Nanobody edits against an SRPBCC domain-containing protein from Actinomycetota, mutant by mutant

The target is an SRPBCC domain-containing protein from Actinomycetota, and the binder is a nanobody.

Target sequence: MSRDVEATVDHDRRTATITTTFDHPPEAVWRLWSDPAAVARWWGPPGLPMTVDHHDLRPGGTVEVTVDAPGGTIRGRWDVIAVEPPRALRFTFSSDGLEPTEVDVRIVPEVDGSTQMVVTAGFTSEATFAHALAIGFVEGLSRSVAAAHDAL

Starting nanobody: QVQLVESGGGLVQTGDSLRLSCAASGRTSDVGAMGWFRQAPGKERELVAAISRLGDYAYYADFAKGRFTISRDNAKNMLYLRMSSLKPEDTAVYYCAAKIPGFFSYLKPILAYWGQGTQVTVSS

The predicted pose of the binder on its target:
């Protein structure tokens, strides 16, 4: 199973970067983001139902999601900044209890016909970054990105 | 299923130190980050400190910085909170929490296992 992901943390830039490679063309990898049904399958916590309530993947648009868990609901939102199908997406991700993070997605075709996806989350302050690292943000994002392999 | 059992609470004097422990059992391989929360009478439950799965990152609420230290021992499935320079306003029930991995679940307890809590009372 090609579910390997690589995670790196850059303390100077306050970023976490998750990289993985798909045996699919860039257009298929793009649908992980552009198809609400695909987003619902992988973006959220593994094993919990997620609903995409709104999906407007355009600069200035929003994507809104709800995760249903036994103790209540969690809401998430992308505020879309830039969209360059099928290669690049940038948005701000917001969820309850934390400052928004900047997410940069790059989809890069490889010579062998595979496609690399690079997801970089950036944090505005050292305090927000320290908090995110301590509560397992990198591990969580890595697990979601790994689960994207099952959403193609 | 993960079970969490806190211990080490009690009645202490202002300025004292106290160490809380939390023993995790069950399917502990599913546990990611862990943390301590507290709830004083009439107040909302608030984060005290959090620590990543490997223990390489820790975060502290402002009131805890410099006074409290979170640590974990994964070989023993234990989480600790060493509290020093205790004040009456630290009086609360302290809860251990273990987080299921996921980047949505920041401070929300929805994706966490919880212990029953241990009372800490700090007298003047």
């Amino acid at each position: 199973m090609s579910r390997d992901v690589e995670a790196t943390v850059d303390h100077d830039r306050r970023t976490a970067t998750i990289t993985t490679t798909f045996d699919h063309p860039p257009e298929a990898v793009w649908r992980l983001w552009s198809d609400p049904a695909a987003v619902a399958r992988w973006w959220g916590p593994p094993g919990l139902p997620m609903t995409v309530d709104h999906h407007d993947l355009r600069p200035g648009g929003t994507v809104e999601v709800t995760v249903d868990a036994p103790g209540g609901t969690i809401r998430g939102r992308w505020d879309v900044i830039a969209v360059e199908p099928p290669r690049a997406l940038r948005f701000t991700f917001s969820s309850d209890g934390l400052e928004p993070t900047e997410v940069d997605v790059r989809i890069v075709p490889e010579v062998d016909g595979s496609t690399q996806m690079v997801v970089t989350a950036g944090f505005t302050s050292e305090a927000t970054f320290a908090h995110a690292l301590a509560i397992g943000f990198v591990e969580g994002l890595s697990r979601s990105v790994a689960a994207a392999h099952d959403a193609l | 299923q993960v079970q969490l059992v806190e211990s080490g609470g009690g009645l202490v004097q202002t300025g004292d130190s106290l160490r809380l422990s939390c023993a995790a059992s069950g399917r502990t391989s599913d546990v990611g980050a862990m943390g301590w929360f507290r709830q004083a009478p009439g107040k909302e439950r608030e984060l005290v400190a959090a620590i990543s799965r490997l223990g390489d990152y820790a975060y502290y609420a402002d009131f805890a910085k410099g006074r409290f230290t979170i640590s974990r021992d994964n070989a023993k499935n234990m989480l600790y909170l060493r509290m020093s320079s205790l004040k009456p306003e630290d009086t609360a029930v302290y809860y251990c929490a273990a987080k299921i991995p996921g980047f949505f679940s920041y401070l929300k307890p929805i994706l966490a296992y919880w212990g029953q809590g241990t009372q800490v009372t700090v007298s003047s």

Every structure and every verdict on binding here comes out of computation, and no experiment stands behind any of them. Numbering simply runs along each chain as shown, so it won't match standard antibody numbering.

The first mutant changes Ala33 to Lys in CDR1, plus Ala50 to Tyr and Tyr57 to Phe in CDR2. Ala33 packs on the target's Ile135, Ala50 only grazes Ala134 and Ile135, and Tyr57 lies against His11, Leu133 and Ala134. All told, this mutant is predicted to bind the target far more weakly, so the starting design stays the working design. The model can't place the edited binder reliably, so there are no new contacts to read. Two small alanines become much bulkier side chains, and crowding is a plausible cause, though the edits can't be separated.

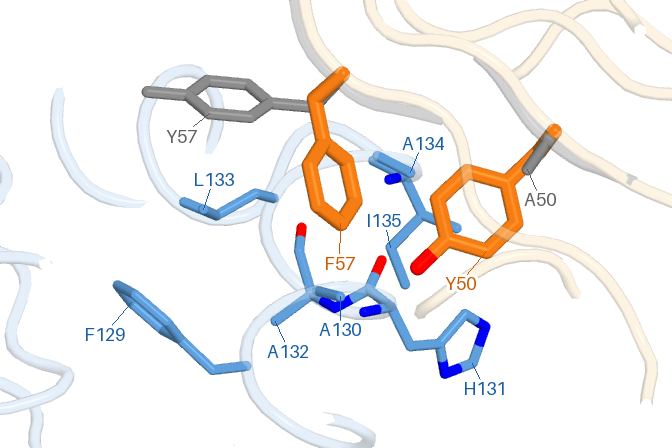
Close-up of Tyr57 to Phe and Ala50 to Tyr, laid onto the earlier design's pose, with the old side chains gray, the new ones orange and the target's residues, including His131, Leu133, Ala134 and Ile135, in blue. Only one of the repeated predictions is pictured each time, with dashes for its possible hydrogen bonds; a bond that most other predictions lack is treated as absent in the text.

Next come Ile51 to Phe and Ser52 to Pro in CDR2, with Leu107 to Asn in CDR3. Ile51 makes slight contact with the target's Ala134, Ser52 packs there and shares a backbone-to-backbone hydrogen bond with it, and Leu107 touches nothing steadily. Verdict: probably a much worse binder, by prediction, and the working design is unchanged. Pro52 still packs on Ala134 but the hydrogen bond is gone, as is one from the Lys99 side chain to the backbone of the target's Ile135. Proline lacks the backbone N-H of other residues, which may explain the loss at 52.

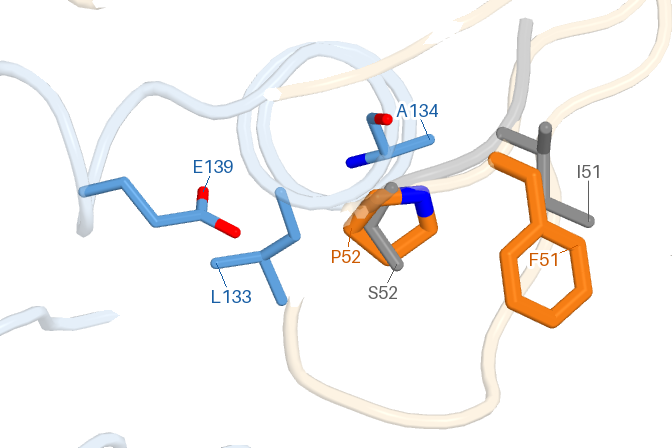
Close-up of Ser52 to Pro and Ile51 to Phe, with the target's Leu133, Ala134 and Glu139.

The next mutant combines Ala50 to Glu with two CDR3 edits, Phe103 to Met and Tyr106 to Asn. Ala50 sits lightly by the target's Ala134 and Ile135. Phe103 is buried among Trp43, Phe93, Phe137, Gly140, Leu141 and Ser144, and Tyr106 packs on Leu98 and Ile135. On its own merits, this mutant may well bind the target much less tightly than the working design, according to the model, so it is dropped. Glu50 gains a hydrogen bond to the target's His131, but Met103 keeps only Trp43, Phe137 and Leu141, and Asn106 keeps only Leu98. One new polar contact probably doesn't repay that lost packing.

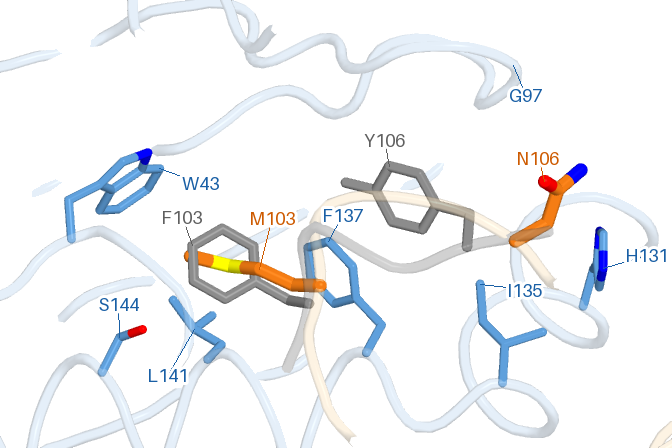
Close-up of Phe103 to Met and Tyr106 to Asn, with the target's Trp43, Ile135, Phe137, Leu141 and Ser144 among the residues drawn.

Now three edits along CDR3: Phe103 to Tyr, Phe104 to Asn and Tyr106 to Met. Phe103 and Tyr106 start from the contacts just described, while Phe104 fills a pocket formed by the target's Trp43, Gly44, Pro45, Val65, Val67, Ile74 and Phe93. Against the target, this mutant is predicted to perform on par with the working design, which stays as it is. The binder shifts in its pose. Tyr103 is left with slight contacts, the Asn104 side chain hydrogen-bonds to the backbone of Trp43, and Met106 now packs on Trp43, Phe93, Phe137 and Leu141. Met106 seems to stand in for Phe103, one greasy side chain replacing another.

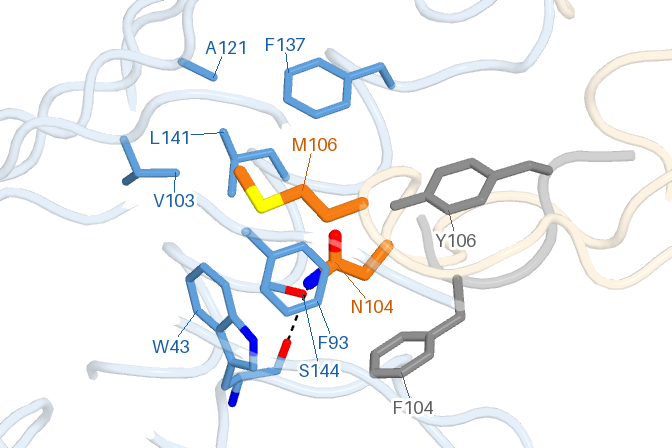
Close-up of Phe104 to Asn and Tyr106 to Met, with the old binder laid onto the new pose and the target's Trp43, Phe93, Phe137 and Leu141 among the residues drawn.

The next set is Gly32 to Val in CDR1, with Ser105 to Ala and Leu107 to Asp in CDR3. Gly32 only brushes the target's Glu139, Ser105 is just as light on Ile135, and Leu107 has no steady contact. Of the two, the working design and this mutant, the better binder is predicted to be the mutant, by a plain margin, so all three edits are carried forward. Val32 now packs on the target's Gly136, Glu139 and Arg143, while Ala105 and Asp107 make only light contacts. A side chain where glycine had none is the likeliest help, but nothing here isolates it.

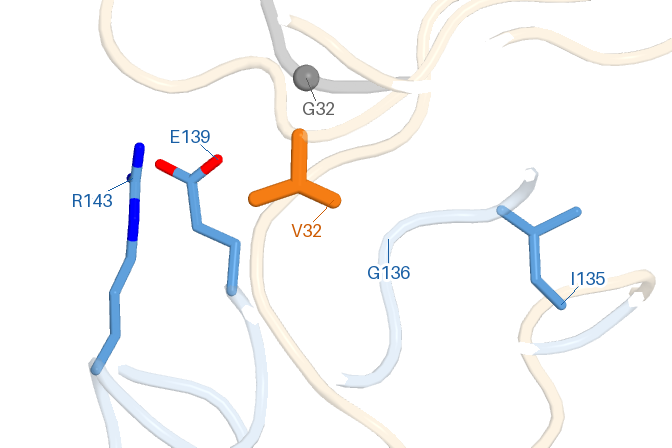
Close-up of Gly32 to Val, with the target's Ile135, Gly136, Glu139 and Arg143.

From that design, the next mutant takes Tyr57 to Ser, Lys108 to Val and Ile110 to Leu. Tyr57 still covers the target's His11, Leu133 and Ala134, Lys108 lies against Asp96, and Ile110 packs on Gly71, Gly72 and Ile74. Tried together, these edits make binding drop, per the model, and the working design holds. Ser57 loses His11, Leu110 swaps the glycines for Pro45, and Val108 leaves Asp96 for a faint touch on Gly71. Valine carries no charge to set against the acidic Asp96, which may be part of the cost.

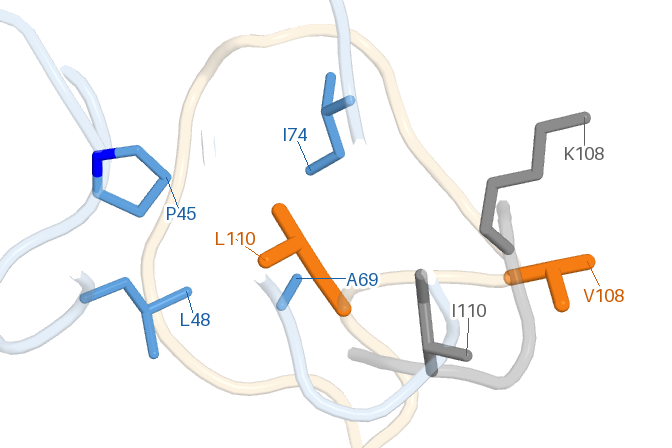
Close-up of Ile110 to Leu and Lys108 to Val, with the old binder laid onto the new pose and the target's Pro45, Leu48, Ala69 and Ile74.

Then Ala50 to Ile, Tyr57 to Val and Ile110 to Thr. Ala50 now packs on the target's Ala134; Tyr57 and Ile110 have the contacts given for the previous mutant. All told, this one is predicted to bind the target far more weakly and is not kept. Ile50 adds Ile135, Thr110 gains a backbone-to-backbone hydrogen bond with Gly71, and the binder's Asp30 forms a salt bridge with Arg143. Val57, though, keeps only Ala134. The smaller side chain at 57 may hurt, but the contacts don't explain so large a drop.

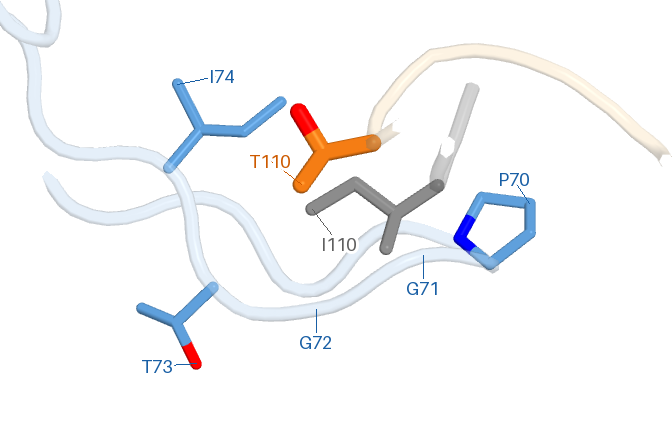
Close-up of Ile110 to Thr, with the target's Pro70, Gly71, Gly72, Thr73 and Ile74.

Another mutant reuses Ile110 to Thr, now with Ser29 to Phe and Tyr57 to Arg. Ser29 matters through its backbone, which hydrogen-bonds to the target's Arg143; Tyr57 and Ile110 are as before. Verdict: probably a much worse binder, again by prediction, and the working design stays. No dependable placement comes back, so the new contacts are unknown. Arg57 would put a charge where an aromatic ring had rested partly on nonpolar residues, a reasonable suspect but not a proven one.

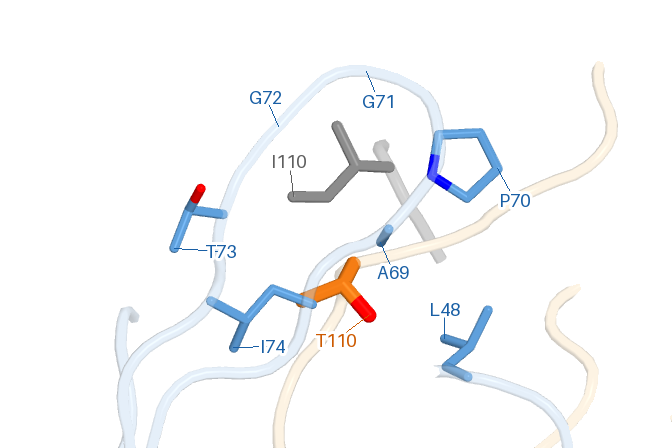
Close-up of Ile110 to Thr, laid onto the earlier design's pose, with the target's Leu48, Gly71, Gly72 and Ile74 among the residues drawn.

Next, Tyr57 to Trp, Phe103 to Met and Leu111 to Phe. Tyr57 has its usual contacts, Phe103 packs on the target's Trp43, Phe93, Phe137 and Leu141, and Leu111 packs on Ile74. Taken as a set, these edits may well leave the binder holding the target less tightly than the working design, on the model's reading, so they are dropped. Trp57 trades His11 for Val9 and keeps Leu133 and Ala134. Met103 loses Phe93, Phe111 moves to Ile135, and Lys108 comes away from Asp96. Methionine has no ring to set against Phe93, which could account for some of the loss.

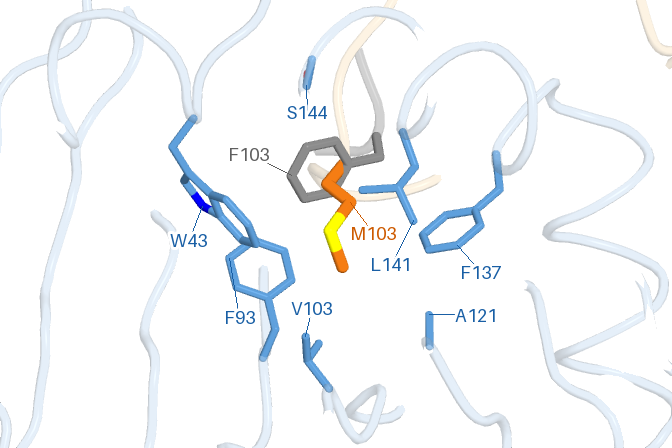
Close-up of Phe103 to Met, with the target's Trp43, Phe93, Phe137 and Leu141 among the residues drawn.

This mutant has Ala33 to His, Asp107 to Thr and Lys108 to Ala. Ala33 packs on the target's Ile135, Asp107 barely reaches Gly97, and Lys108 lies against Asp96. Against the target, it is predicted to perform much worse than the working design, which remains in place. Once more the model offers no reliable placement. Ala108 removes a positive charge near an acidic residue, and His33 is far larger than alanine; either could contribute.

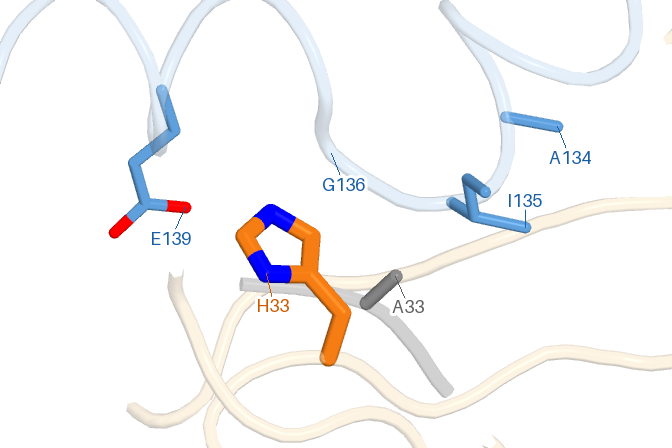
Close-up of Ala33 to His, with the target's Ala134, Ile135, Gly136 and Glu139.

Then Tyr57 to Leu, Ile100 to Leu and Tyr106 to Phe. Tyr57 is unchanged in its role, Ile100 lightly meets the target's Leu48, and Tyr106 packs on Ile135. Of the two, the better binder is predicted to be the working design, by a wide margin. Leu57 keeps only Leu133, and the binder's Ala50 and Ser52 lose their packing on Ala134. Leu100 has no steady contact, while Phe106 still packs on Ile135. Leucine is smaller than tyrosine and has no ring, so it probably covers this surface less well.

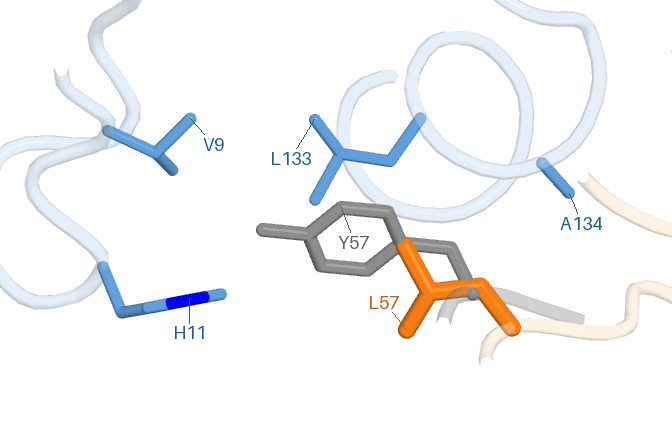
Close-up of Tyr57 to Leu, with the target's Val9, His11, Leu133 and Ala134.

Now Ala58 to Tyr, Pro101 to Ser and Tyr106 to Val. Ala58 just touches the target's Ala134, Pro101 packs on Pro46 and Arg143, and Tyr106 packs on Ile135. With these tried, binding holds steady, per the model, and the working design is kept. Tyr58 still only touches Ala134, Ser101 moves to Pro45, and Val106 packs on Leu98 as well as Ile135. Valine is nonpolar and still suits those two neighbors, which fits the lack of change.

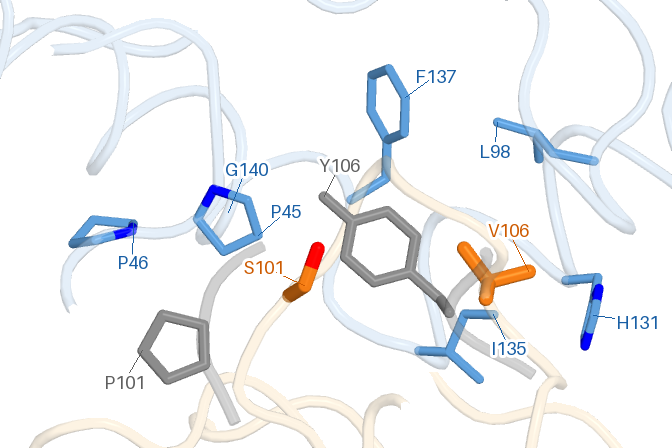
Close-up of Tyr106 to Val and Pro101 to Ser, with the target's Pro45, Pro46, Leu98 and Ile135 among the residues drawn.

Three more CDR3 edits follow: Phe104 to Leu, Tyr106 to Gly and Ile110 to Arg. Phe104 packs on the target's Gly44, Pro45, Val67, Ile74, Phe93 and Ser95, Tyr106 on Ile135, and Ile110 on Gly71, Gly72 and Ile74. All told, this mutant is predicted to bind the target more strongly, a plain gain, and it becomes the working design. Leu104 now packs on Trp43 and Leu141, while Phe103 picks up Met50, Val65 and Val67. Gly106 does little, and Arg110 forms a salt bridge with Asp96. That pairing of opposite charges is an attractive explanation, but the CDR3 rearrangement came with it.

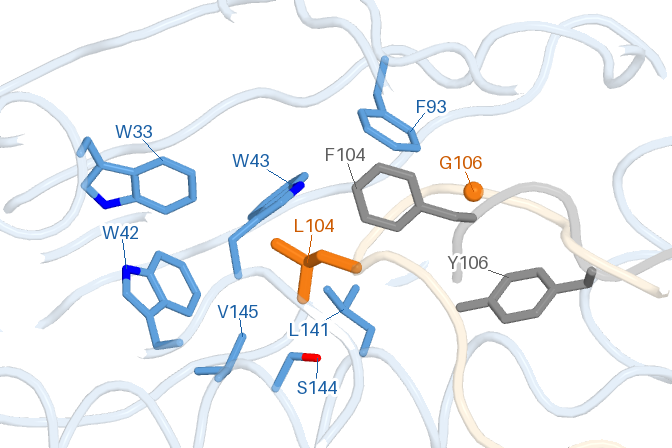
Close-up of Phe104 to Leu and Tyr106 to Gly, with the old binder laid onto the new pose and the target's Trp43, Phe93, Leu141 and Ser144 among the residues drawn.

On that background, the next mutant makes Ser52 to His, Asp107 to Leu and Lys108 to Arg. Ser52 retains its packing and backbone bond at the target's Ala134, Asp107 packs on Leu98, and Lys108 has a salt bridge with Asp96 and a side-chain hydrogen bond to its backbone. Verdict: probably a much worse binder, as predicted, so nothing is carried forward. His52 adds a hydrogen bond to Glu139, but the binder's Arg53 loses its salt bridge to that same residue. Arg108 has no steady contact, even though its charge is unchanged. His52 may be displacing Arg53 from Glu139, a poor exchange.

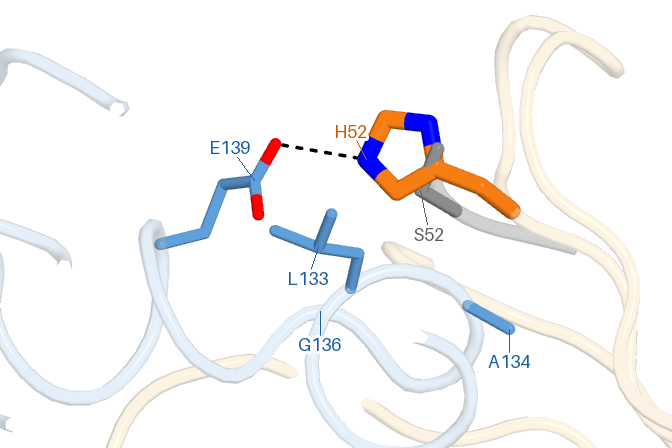
Close-up of Ser52 to His, with the target's Leu133, Ala134, Gly136 and Glu139.

Next, Val31 to Ile, Ala58 to Thr and Lys99 to Ile. Val31 grazes the target's Arg143, Ala58 grazes Ala134, and Lys99 packs on Ile135. This mutant may well bind the target more tightly than the working design did, the model suggests, again by a plain margin, and its edits are carried forward. All three new residues touch the same target residues as before, so the contacts alone don't explain the gain. Ile99 does put a nonpolar side chain against nonpolar Ile135, a better match than a charged lysine.

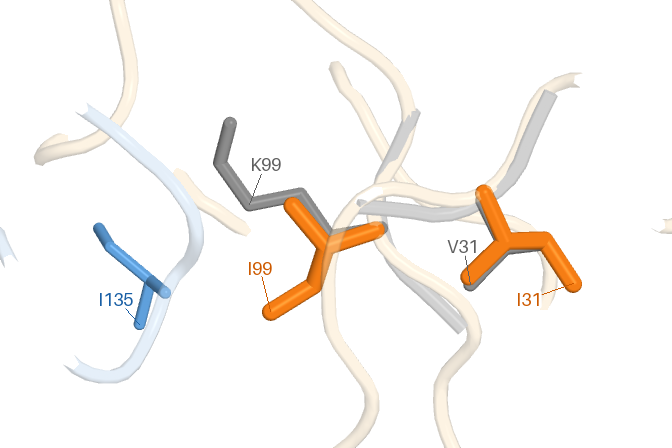
Close-up of Lys99 to Ile and Val31 to Ile, with the target's Ile135.

Then Tyr57 to Ser, Pro101 to Asp and Leu104 to Phe. Tyr57 now packs on the target's Leu133 and Ala134, Pro101 on Pro46, and Leu104 on Phe93. Against the target, this mutant is predicted to perform on par with the working design, which is retained. Phe104 regains a broad set of contacts, including Trp43, Val65, Val67 and Phe93. Ser57 keeps only Leu133, Asp101 shifts to Pro45, Arg53 no longer packs on Glu139, and Phe103 gives up Pro45 and Met50. Gains in aromatic packing may be canceling losses elsewhere.

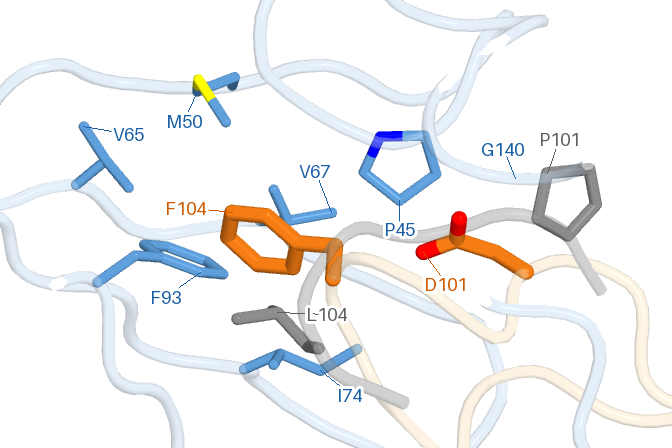
Close-up of Leu104 to Phe and Pro101 to Asp, with the target's Pro45, Val65, Val67, Ile74 and Phe93 among the residues drawn.

That leaves the mutant with Ile31, Thr58 and Ile99 as the overall best, and it is predicted to bind far better than the starting nanobody. It also carries Val32, Leu104, Ala105, Gly106, Asp107 and Arg110 from the earlier predicted gains.

Final nanobody: QVQLVESGGGLVQTGDSLRLSCAASGRTSDIVAMGWFRQAPGKERELVAAISRLGDYTYYADFAKGRFTISRDNAKNMLYLRMSSLKPEDTAVYYCAAIIPGFLAGDKPRLAYWGQGTQVTVSS

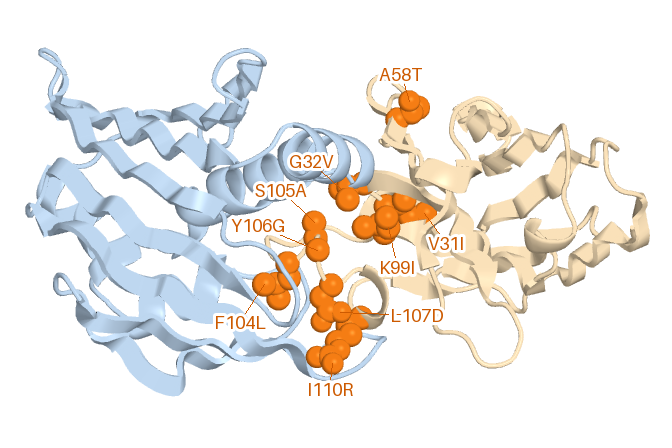
The whole final complex, with the target pale blue, the binder pale orange and the side chains that differ from the start shown as orange spheres.

So what does this target want, as far as the predictions go? First, a close fit against its helix around Ala134 and Ile135. They favor small residues at 33, 50 and 52: every larger replacement at 33 or 50, and both proline and histidine at 52, came in a mutant predicted to fall sharply, though always with other edits. Position 57 favors Tyr. Phe, Val, Leu, Arg and Trp all appeared only in mutants predicted to be weaker, and Ser appeared once in a predicted loss and once in a predicted tie. Nonpolar Val32 and Ile99 each arrived with a predicted gain.

Second, an aromatic side chain for the pocket lined by Trp43, Val65, Val67 and Phe93. Phe103 fills it in the final design. Met at 103 went with a predicted loss of binding both times, while Tyr was predicted neutral, and only in a shifted pose. Positions 104 and 106 look more forgiving, since quite different residues there came out neutral or better in the predictions.

Third, charges that match. The predictions favor keeping Arg53 for Glu139 and Arg110 for Asp96; Leu and Thr at 110 both sat in mutants predicted to be weaker. They favor keeping Lys108 too, since Val, Ala and even Arg there went with predicted losses, although in the final model it packs on Ile135 instead of pairing with Asp96. Asp107 came in with a predicted gain yet ends up near the like-charged Asp96, so its own value is unclear. On this evidence, avoid bulk against the helix, and avoid giving up the aromatic at 103 or the positive charges near Asp96 and Glu139.